# Nanobody design against a bacterial muconolactone isomerase domain-containing protein

The target was a muconolactone isomerase domain-containing protein from bacteria.

Target sequence: MKYLVIGNEGPGFFSSDEAIEIIENVVLPAFEELEELETEGSLVGGVPVGERSLAFIIEADSHDDVDRTLRSLPMWGAMEWEVTPLQDFELRTQQEREILKDLKKKS

Starting nanobody, numbered sequentially along the chain: EVQLVESGGGLVQTGDSLRLSCAASGSSISKKDLAWFRQAPGKQRELVARVFRAGGTKYADFAKVRFTISRDTAKQTVYLQMSSLRPEDTAVYYCAVKIGDDIYWGQGTQVTVSS

Backbone model:
């Protein structure tokens, strides 16, 4: 199943020293894990241009698997996450054709 | 506009506990990056503890076991609970909030820990 994942605005920094430490120990390790998931083919997406956020689609077998994957990211506690299950276009096309068929019968 | 007012500092003895408060006005502190910093005489201002906008926390090494940062959005207040205080904790403590690209600082509260 496919899930749309949005990681909202990343952490603010109070000083250059703090930014260095968070980038080295939280941000870069999180991106390394995301790149590995992308290389494995279970994730596609990136960083919205000009934003400090994440936007990707992940393939997983269950909601529990998505939650486990996101919770393993070093940035889990530093970002706000939204997860939306996605329906395939083909299935939705079929549903819309059935709706159209029913509406034409009633008119 | 945004104002931060620290309170709860004072003179205490080694081993004492102290809770600092930071009252915020002019903007909500909900889902904001918040921090406590300190500055001892002749030293640079240094991070003590922070709360990420998503609720995670991070502490300086000297604070990891002894200090706890928290926020109360209903009271618009940031707290720093300090325990097992030591003379090296003597400093002016500042709270800070980041809103957009701007950082707002309080005026600070003095903490003095005697031997």
């Amino acid at each position: 199943m496919k899930y749309l994942v949005i990681g909202n605005e990343g952490p603010g920094f109070f000083s250059s020293d703090e930014a260095i430490e968070i980038i080295e120990n939280v941000v870069l390790p999180a991106f390394e894990e995301l790149e590995e998931l992308e290389t494995e083919g279970s994730l596609v997406g990136g960083v919205p241009v000009g934003e400090r956020s994440l936007a990707f689609i992940i393939e997983a077998d269950s909601h529990d698997d998505v939650d486990r994957t996101l919770r393993s990211l070093p940035m889990w506690g530093a970002m706000e996450w939204e997860v939306t299950p996605l329906q395939d276009f083909e299935l939705r096309t079929q549903q819309e054709r059935e709706i159209l068929k029913d509406l034409k019968k009633k008119s | 506009e945004v104002q931060l007012v620290e309170s709860g500092g004072g003179l205490v003895q080694t081993g004492d506990s102290l809770r600092l408060s930071c009252a915020a006005s002019g903007s909500s502190i909900s889902k904001k990056d918040l921090a406590w910093f300190r500055q001892a005489p002749g030293k640079q201002r240094e991070l003590v503890a922070r709360v990420f906008r998503a609720g995670g926390t991070k502490y300086a090494d000297f604070a990891k076991v002894r200090f706890t940062i928290s926020r109360d959005t209903a009271k618009q207040t940031v707290y720093l609970q300090m325990s097992s205080l030591r003379p090296e904790d003597t400093a002016v403590y500042y709270c800070a909030v980041k809103i957009g690209d701007d950082i707002y600082w309080g005026q600070g509260t003095q903490v003095t820990v005697s031997s």

Every structure and every effect on binding described here came from computation, and none was measured.

## A54S, K98G and I103P

The first candidate combined A54S in CDR2 with K98G and I103P in CDR3, and the modelled interface deteriorated. In the starting design, A54 lay against target M79, while K98 and I103 both met target F14. The candidate could not be placed reliably on the target. Loss of packing around F14 was a plausible cause, but the mutations could not be judged separately. The starting sequence remained the working design.

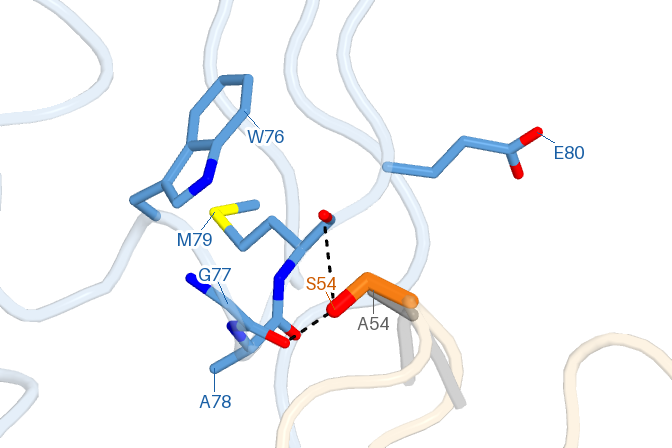
A54S beside target A78, M79 and E80, with the old side chain in gray, the new one in orange and target residues in blue. Only one of the repeated predictions is pictured each time, with dashes for its possible hydrogen bonds; some don't hold up in repeat predictions, and the text doesn't count them.

## G100S

G100S, in CDR3, left predicted binding essentially unchanged and was not kept. Neither glycine nor serine made lasting contact with the target, so the added hydroxyl apparently had no partner there.

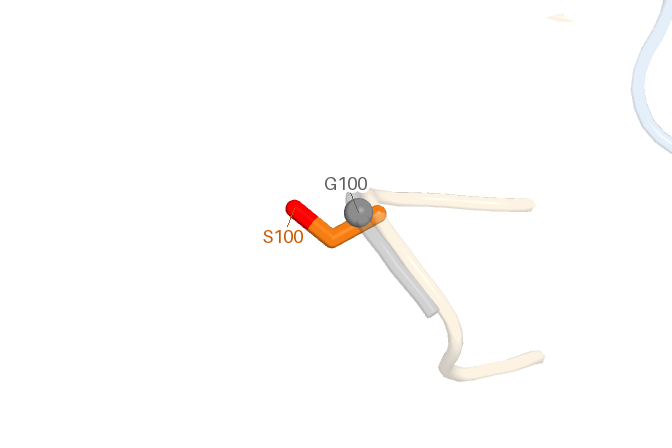
G100S, with no target residue near enough to be drawn.

## A35E, R50S and R53Y

A35E in CDR1, with R50S and R53Y in CDR2, was computed to be unfavorable and was dropped. A35 had touched target F14, while R50 and R53 had formed salt bridges with target E18 and E9, respectively. No dependable binding mode emerged. Removing two positive charges and adding a negative one probably suited this acidic surface poorly.

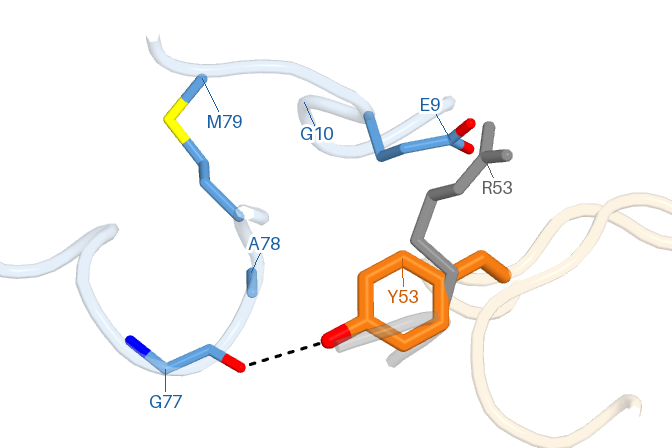
R53Y near target E9, G10 and A78.

## F52W and A96V

Pairing F52W in CDR2 with A96V in CDR3 was computed to be neutral, and neither was retained. Tryptophan preserved the contacts with target P11, I22 and A78 and added a hydrogen bond to the target G12 backbone, while valine still met target F14. However, binder D33 lost its own bond to G12, so gains and losses may have cancelled.

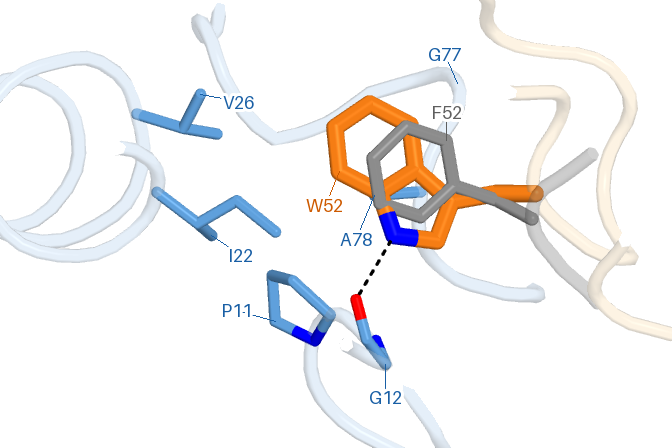
F52W among target P11, G12, I22 and A78.

## I103H

The CDR3 mutation I103H was expected to reduce affinity and was set aside. Isoleucine had offered a nonpolar surface to target F14, and with histidine the complex became uncertain. A polar ring was probably a poorer partner for F14 than an aliphatic side chain.

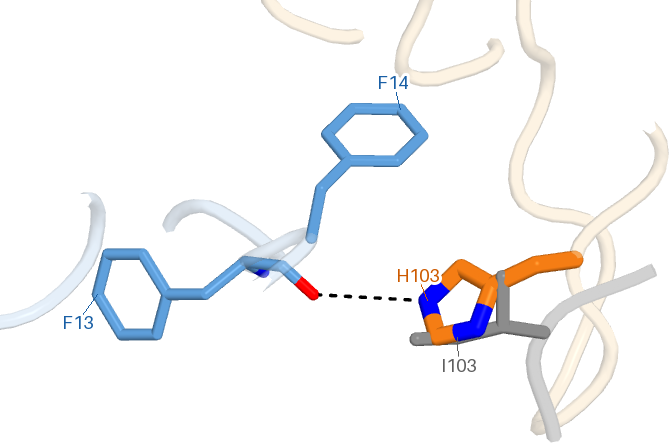
I103H next to target F13 and F14.

## A54R

With A54R in CDR2, the modelled interface deteriorated, so alanine stayed. Its methyl group had rested on target M79, whereas the arginine candidate found no convincing placement. A long, charged side chain may not have fitted this close approach, despite the nearby acidic target E80.

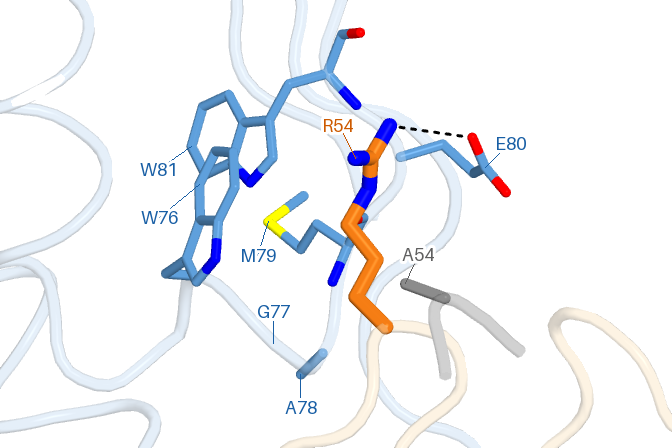
A54R alongside the target segment from W76 to W81.

## D33H

D33H, in CDR1, was computed to be unfavorable and was discarded. Aspartate had hydrogen-bonded to the target G12 backbone and touched target F14. The histidine's contacts could not be established, but a bulkier, largely neutral ring may have been unable to replace the carboxylate against this loop.

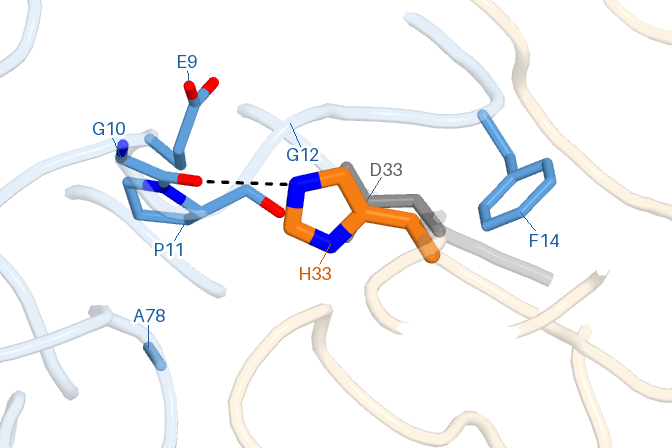
D33H facing target P11, G12 and F14.

## K98R

Expected affinity hardly moved with K98R in CDR3, and the working design kept lysine. Both side chains lay against target G12 and F14 and hydrogen-bonded to the target F13 backbone. The guanidinium group apparently offered nothing beyond what lysine already supplied.

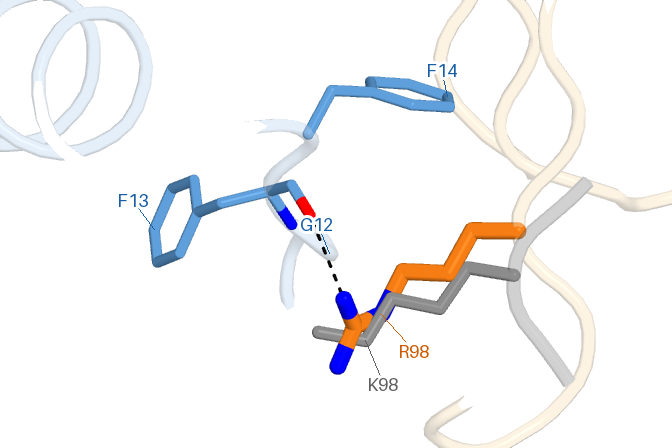
K98R beside target G12, F13 and F14.

## R53H

R53H, in CDR2, improved the modelled interface and entered the working design. Histidine gave up arginine's salt bridge with target E9 but stayed against that residue, forming hydrogen bonds to the backbones of target E9 and A78. Binder F52 also gained contact with target G77, and binder K58 with target V26. A compact ring that engaged the main chain seemed to seat CDR2 better than a long, flexible cation.

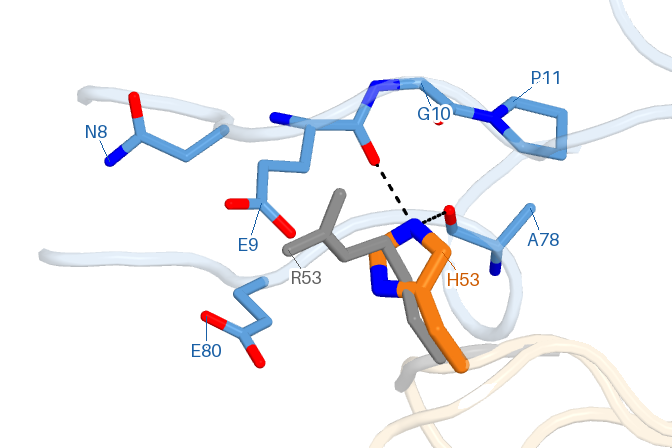
R53H with target N8, E9, A78 and E80.

## G55Q

The CDR2 mutation G55Q was expected to reduce affinity relative to the new working design and was not adopted. Glycine had only grazed target G77, and the candidate had no reliable bound arrangement. So faint a contact did not explain the result, although the turn may have needed glycine's backbone freedom.

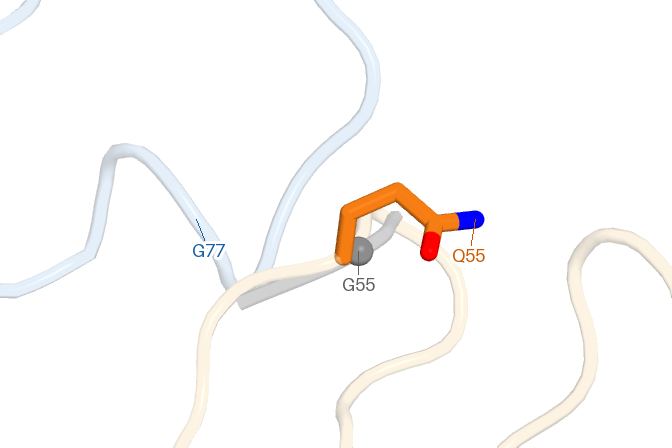
G55Q near target G77.

## H53Y, G56N and K98I

When H53Y and G56N in CDR2 were combined with K98I in CDR3, the modelled interface deteriorated sharply. Each replaced residue had hydrogen-bonded to the target backbone: H53 at E9 and A78, G56 at G77, and K98 at F13. The candidate could not be positioned with confidence, perhaps because several anchors were disturbed at once. None of the mutations was carried forward.

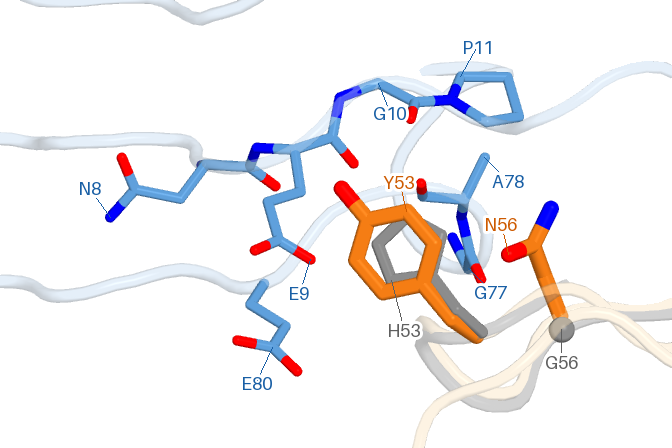
H53Y and G56N laid onto the earlier design's pose, near target E9, G77 and A78.

## A35Y, R50K and G55D

A candidate carrying A35Y in CDR1 with R50K and G55D in CDR2 was computed to be strongly unfavorable and was rejected. A35 and R50 had both bordered target F14, and R50 had also linked target E18 and the G12 backbone. With no trustworthy complex, the cause stayed open. Tyrosine may have crowded F14, lysine may have missed arginine's bonds, or aspartate may have strained the turn.

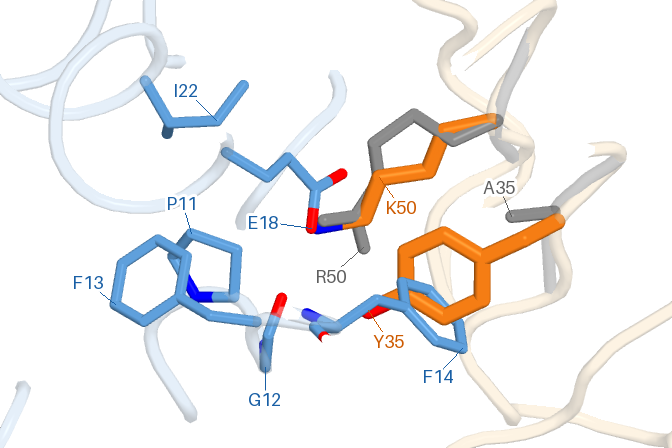
R50K and A35Y laid onto the earlier design's pose, near target G12, F14 and E18.

## G56H

G56H, in CDR2, was expected to lower affinity, and glycine was retained. The G56 backbone had hydrogen-bonded directly to that of target G77, but the histidine candidate settled into no clear binding mode. Such close pairing of main chains probably left little room for a bulky side chain.

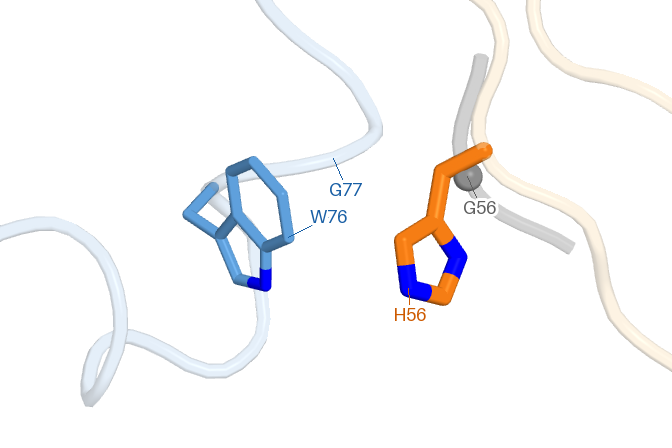
G56H beside target W76 and G77.

## A96W and K98Y

The modelled interface deteriorated severely with the CDR3 pair A96W and K98Y, which was dropped. Both original residues had contacted target F14, and no credible placement was found for their replacements. Two large aromatic groups may have filled the space that the target's phenyl ring needed.

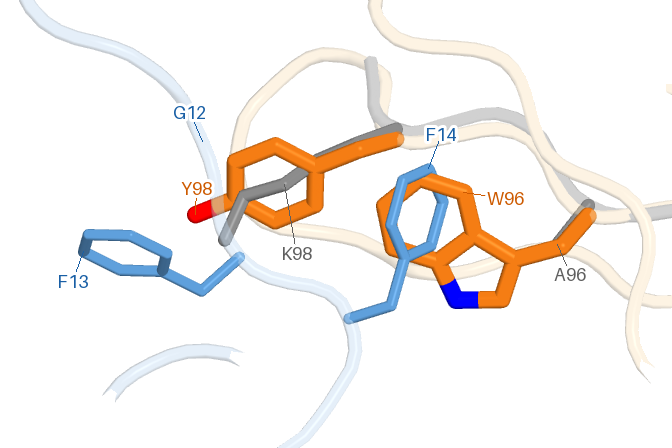
K98Y and A96W laid onto the earlier design's pose, by target G12, F13 and F14.

## K58L and I103V

K58L in CDR2 and I103V in CDR3 were together computed to be favorable, and both joined H53 in the working design. Leucine lost the salt bridge with target E21 but still lay along target E21, I22 and V26, while valine maintained contact with target F14. Binder G55 gained a backbone hydrogen bond with target G77, and binder D33 lost its bond to target G12. Leucine may have better matched the partly nonpolar helical surface, though its contribution was not isolated.

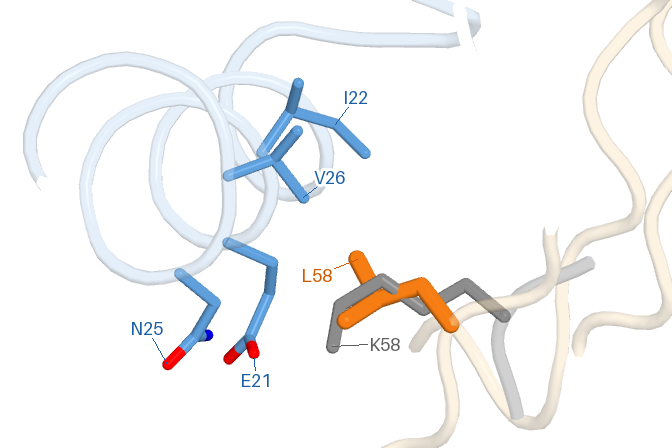
K58L against target E21, I22, N25 and V26.

## S30D, D33E and K98V

The combination of S30D and D33E in CDR1 with K98V in CDR3 was expected to enhance affinity, and all three were carried forward. Binder position 30 had no stable target contact before or after. Where D33 had touched only target F14, the longer glutamate also reached P11 and G12 and restored the hydrogen bond to the G12 backbone. V98 kept only target F14 among lysine's partners. Glutamate's extra reach was a plausible source of the gain, but no candidate tested it alone.

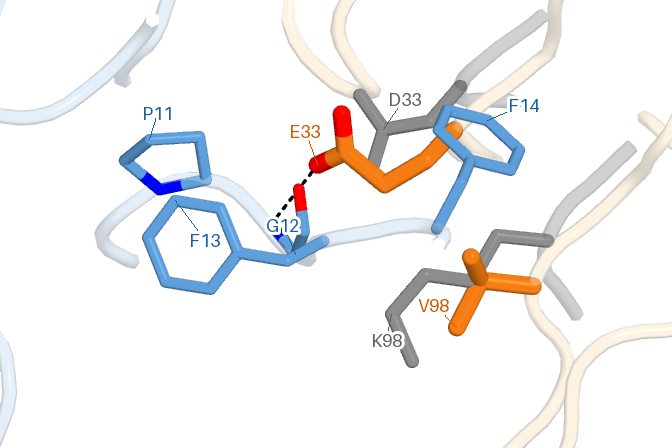
D33E and K98V around the target loop from P11 to F14.

## A54G

A54G, in CDR2, was computed to be unfavorable and was not kept. Alanine had by now rested on both target A78 and M79, which glycine merely brushed. New backbone-directed hydrogen bonds from binder H53 and G55 apparently did not make up for the missing methyl group. Taken with A54R, this suggested a site that suited a small side chain.

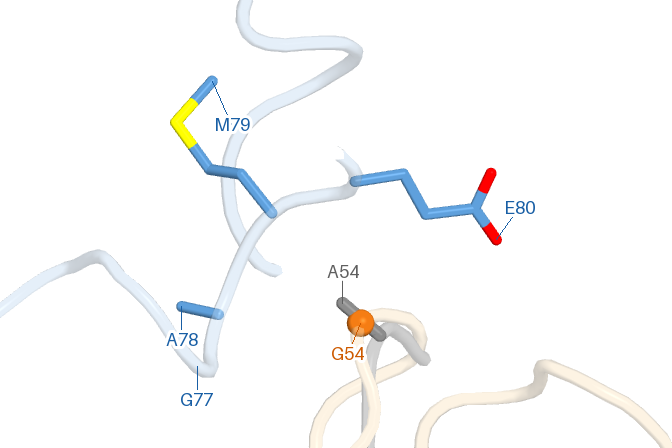
A54G next to target G77, A78, M79 and E80.

## G55T and V98I

With G55T in CDR2 and V98I in CDR3, expected affinity fell steeply, and the working design stayed as it was. Both new residues gained contacts: T55 formed a backbone hydrogen bond with target G77, and I98 reached target G12 and F13 as well as F14. However, binder E33 lost its packing against G12 and F14, and binder F52 no longer met G77. The larger, branched residues may have displaced more useful neighbors, though either could have been responsible.

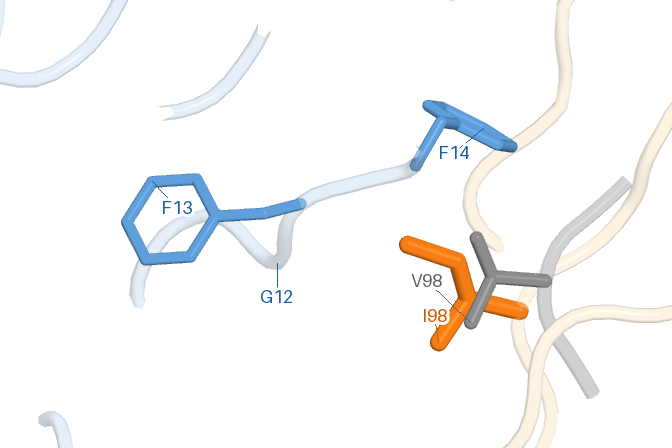
V98I beside target G12, F13 and F14.

## L58Y

The modelled interface improved with L58Y in CDR2, which was adopted. In the working design, leucine had come to make only glancing contact with target I22 and V26. Tyrosine lay across target E21, I22, N25 and V26 and hydrogen-bonded to E21 and N25. Nearby, binder L47 gained packing against target E18 as binder R50 lost it. A broad ring with a polar tip seemed well matched to this mixed polar and nonpolar surface.

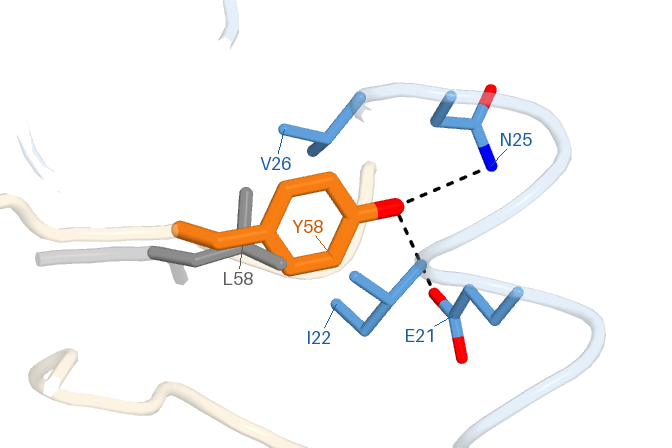
L58Y against target E21, I22, N25 and V26.

## The resulting design and what the target favors

The best design carried S30D, D33E, R53H, K58Y, K98V and I103V relative to the start. Its interface was predicted with confidence and computed to be far more favorable than the original.

Final sequence: EVQLVESGGGLVQTGDSLRLSCAASGSSIDKKELAWFRQAPGKQRELVARVFHAGGTYYADFAKVRFTISRDTAKQTVYLQMSSLRPEDTAVYYCAVVIGDDVYWGQGTQVTVSS

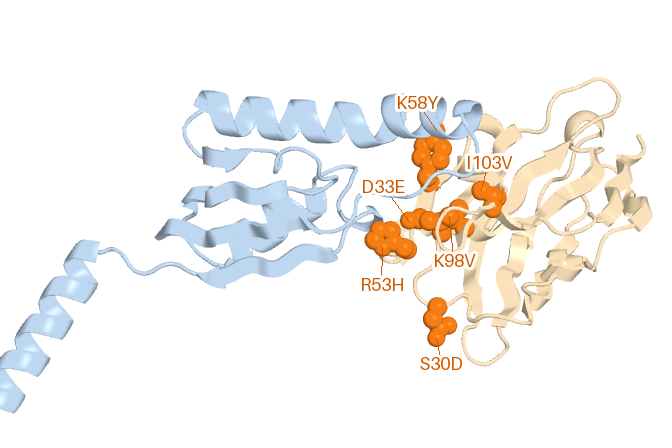
The whole final complex, with the target in pale blue, the binder in pale orange and side chains that differ from the start as orange spheres.

The predictions favored a close-fitting pocket for target F14, formed by binder E33, A35, F37, R50, A96, V98 and V103. Small or medium aliphatic side chains served at positions 35, 96, 98 and 103. An acidic residue at 33 and arginine at 50 held the target G12 backbone, while binder R50 and K31 supplied salt bridges to target E18 and E80, respectively.

In CDR2, they favored an aromatic residue at 52, histidine at 53 for bonding to the target backbone, alanine at 54, and glycines at 55 and 56 beside target G77. Tyrosine was preferred at 58, where it provided both packing and hydrogen bonds along the target's helical surface.

The predictions argued against bulk at binder positions 54 to 56, removal of the methyl group at 54, and histidine at 33 or 103. Large aromatic replacements around target F14 also looked risky, although they appeared only in combinations. Despite the target's acidity, positive charge was not always preferred: the salt bridges from binder positions 53 and 58 were both given up in candidates with better predicted binding.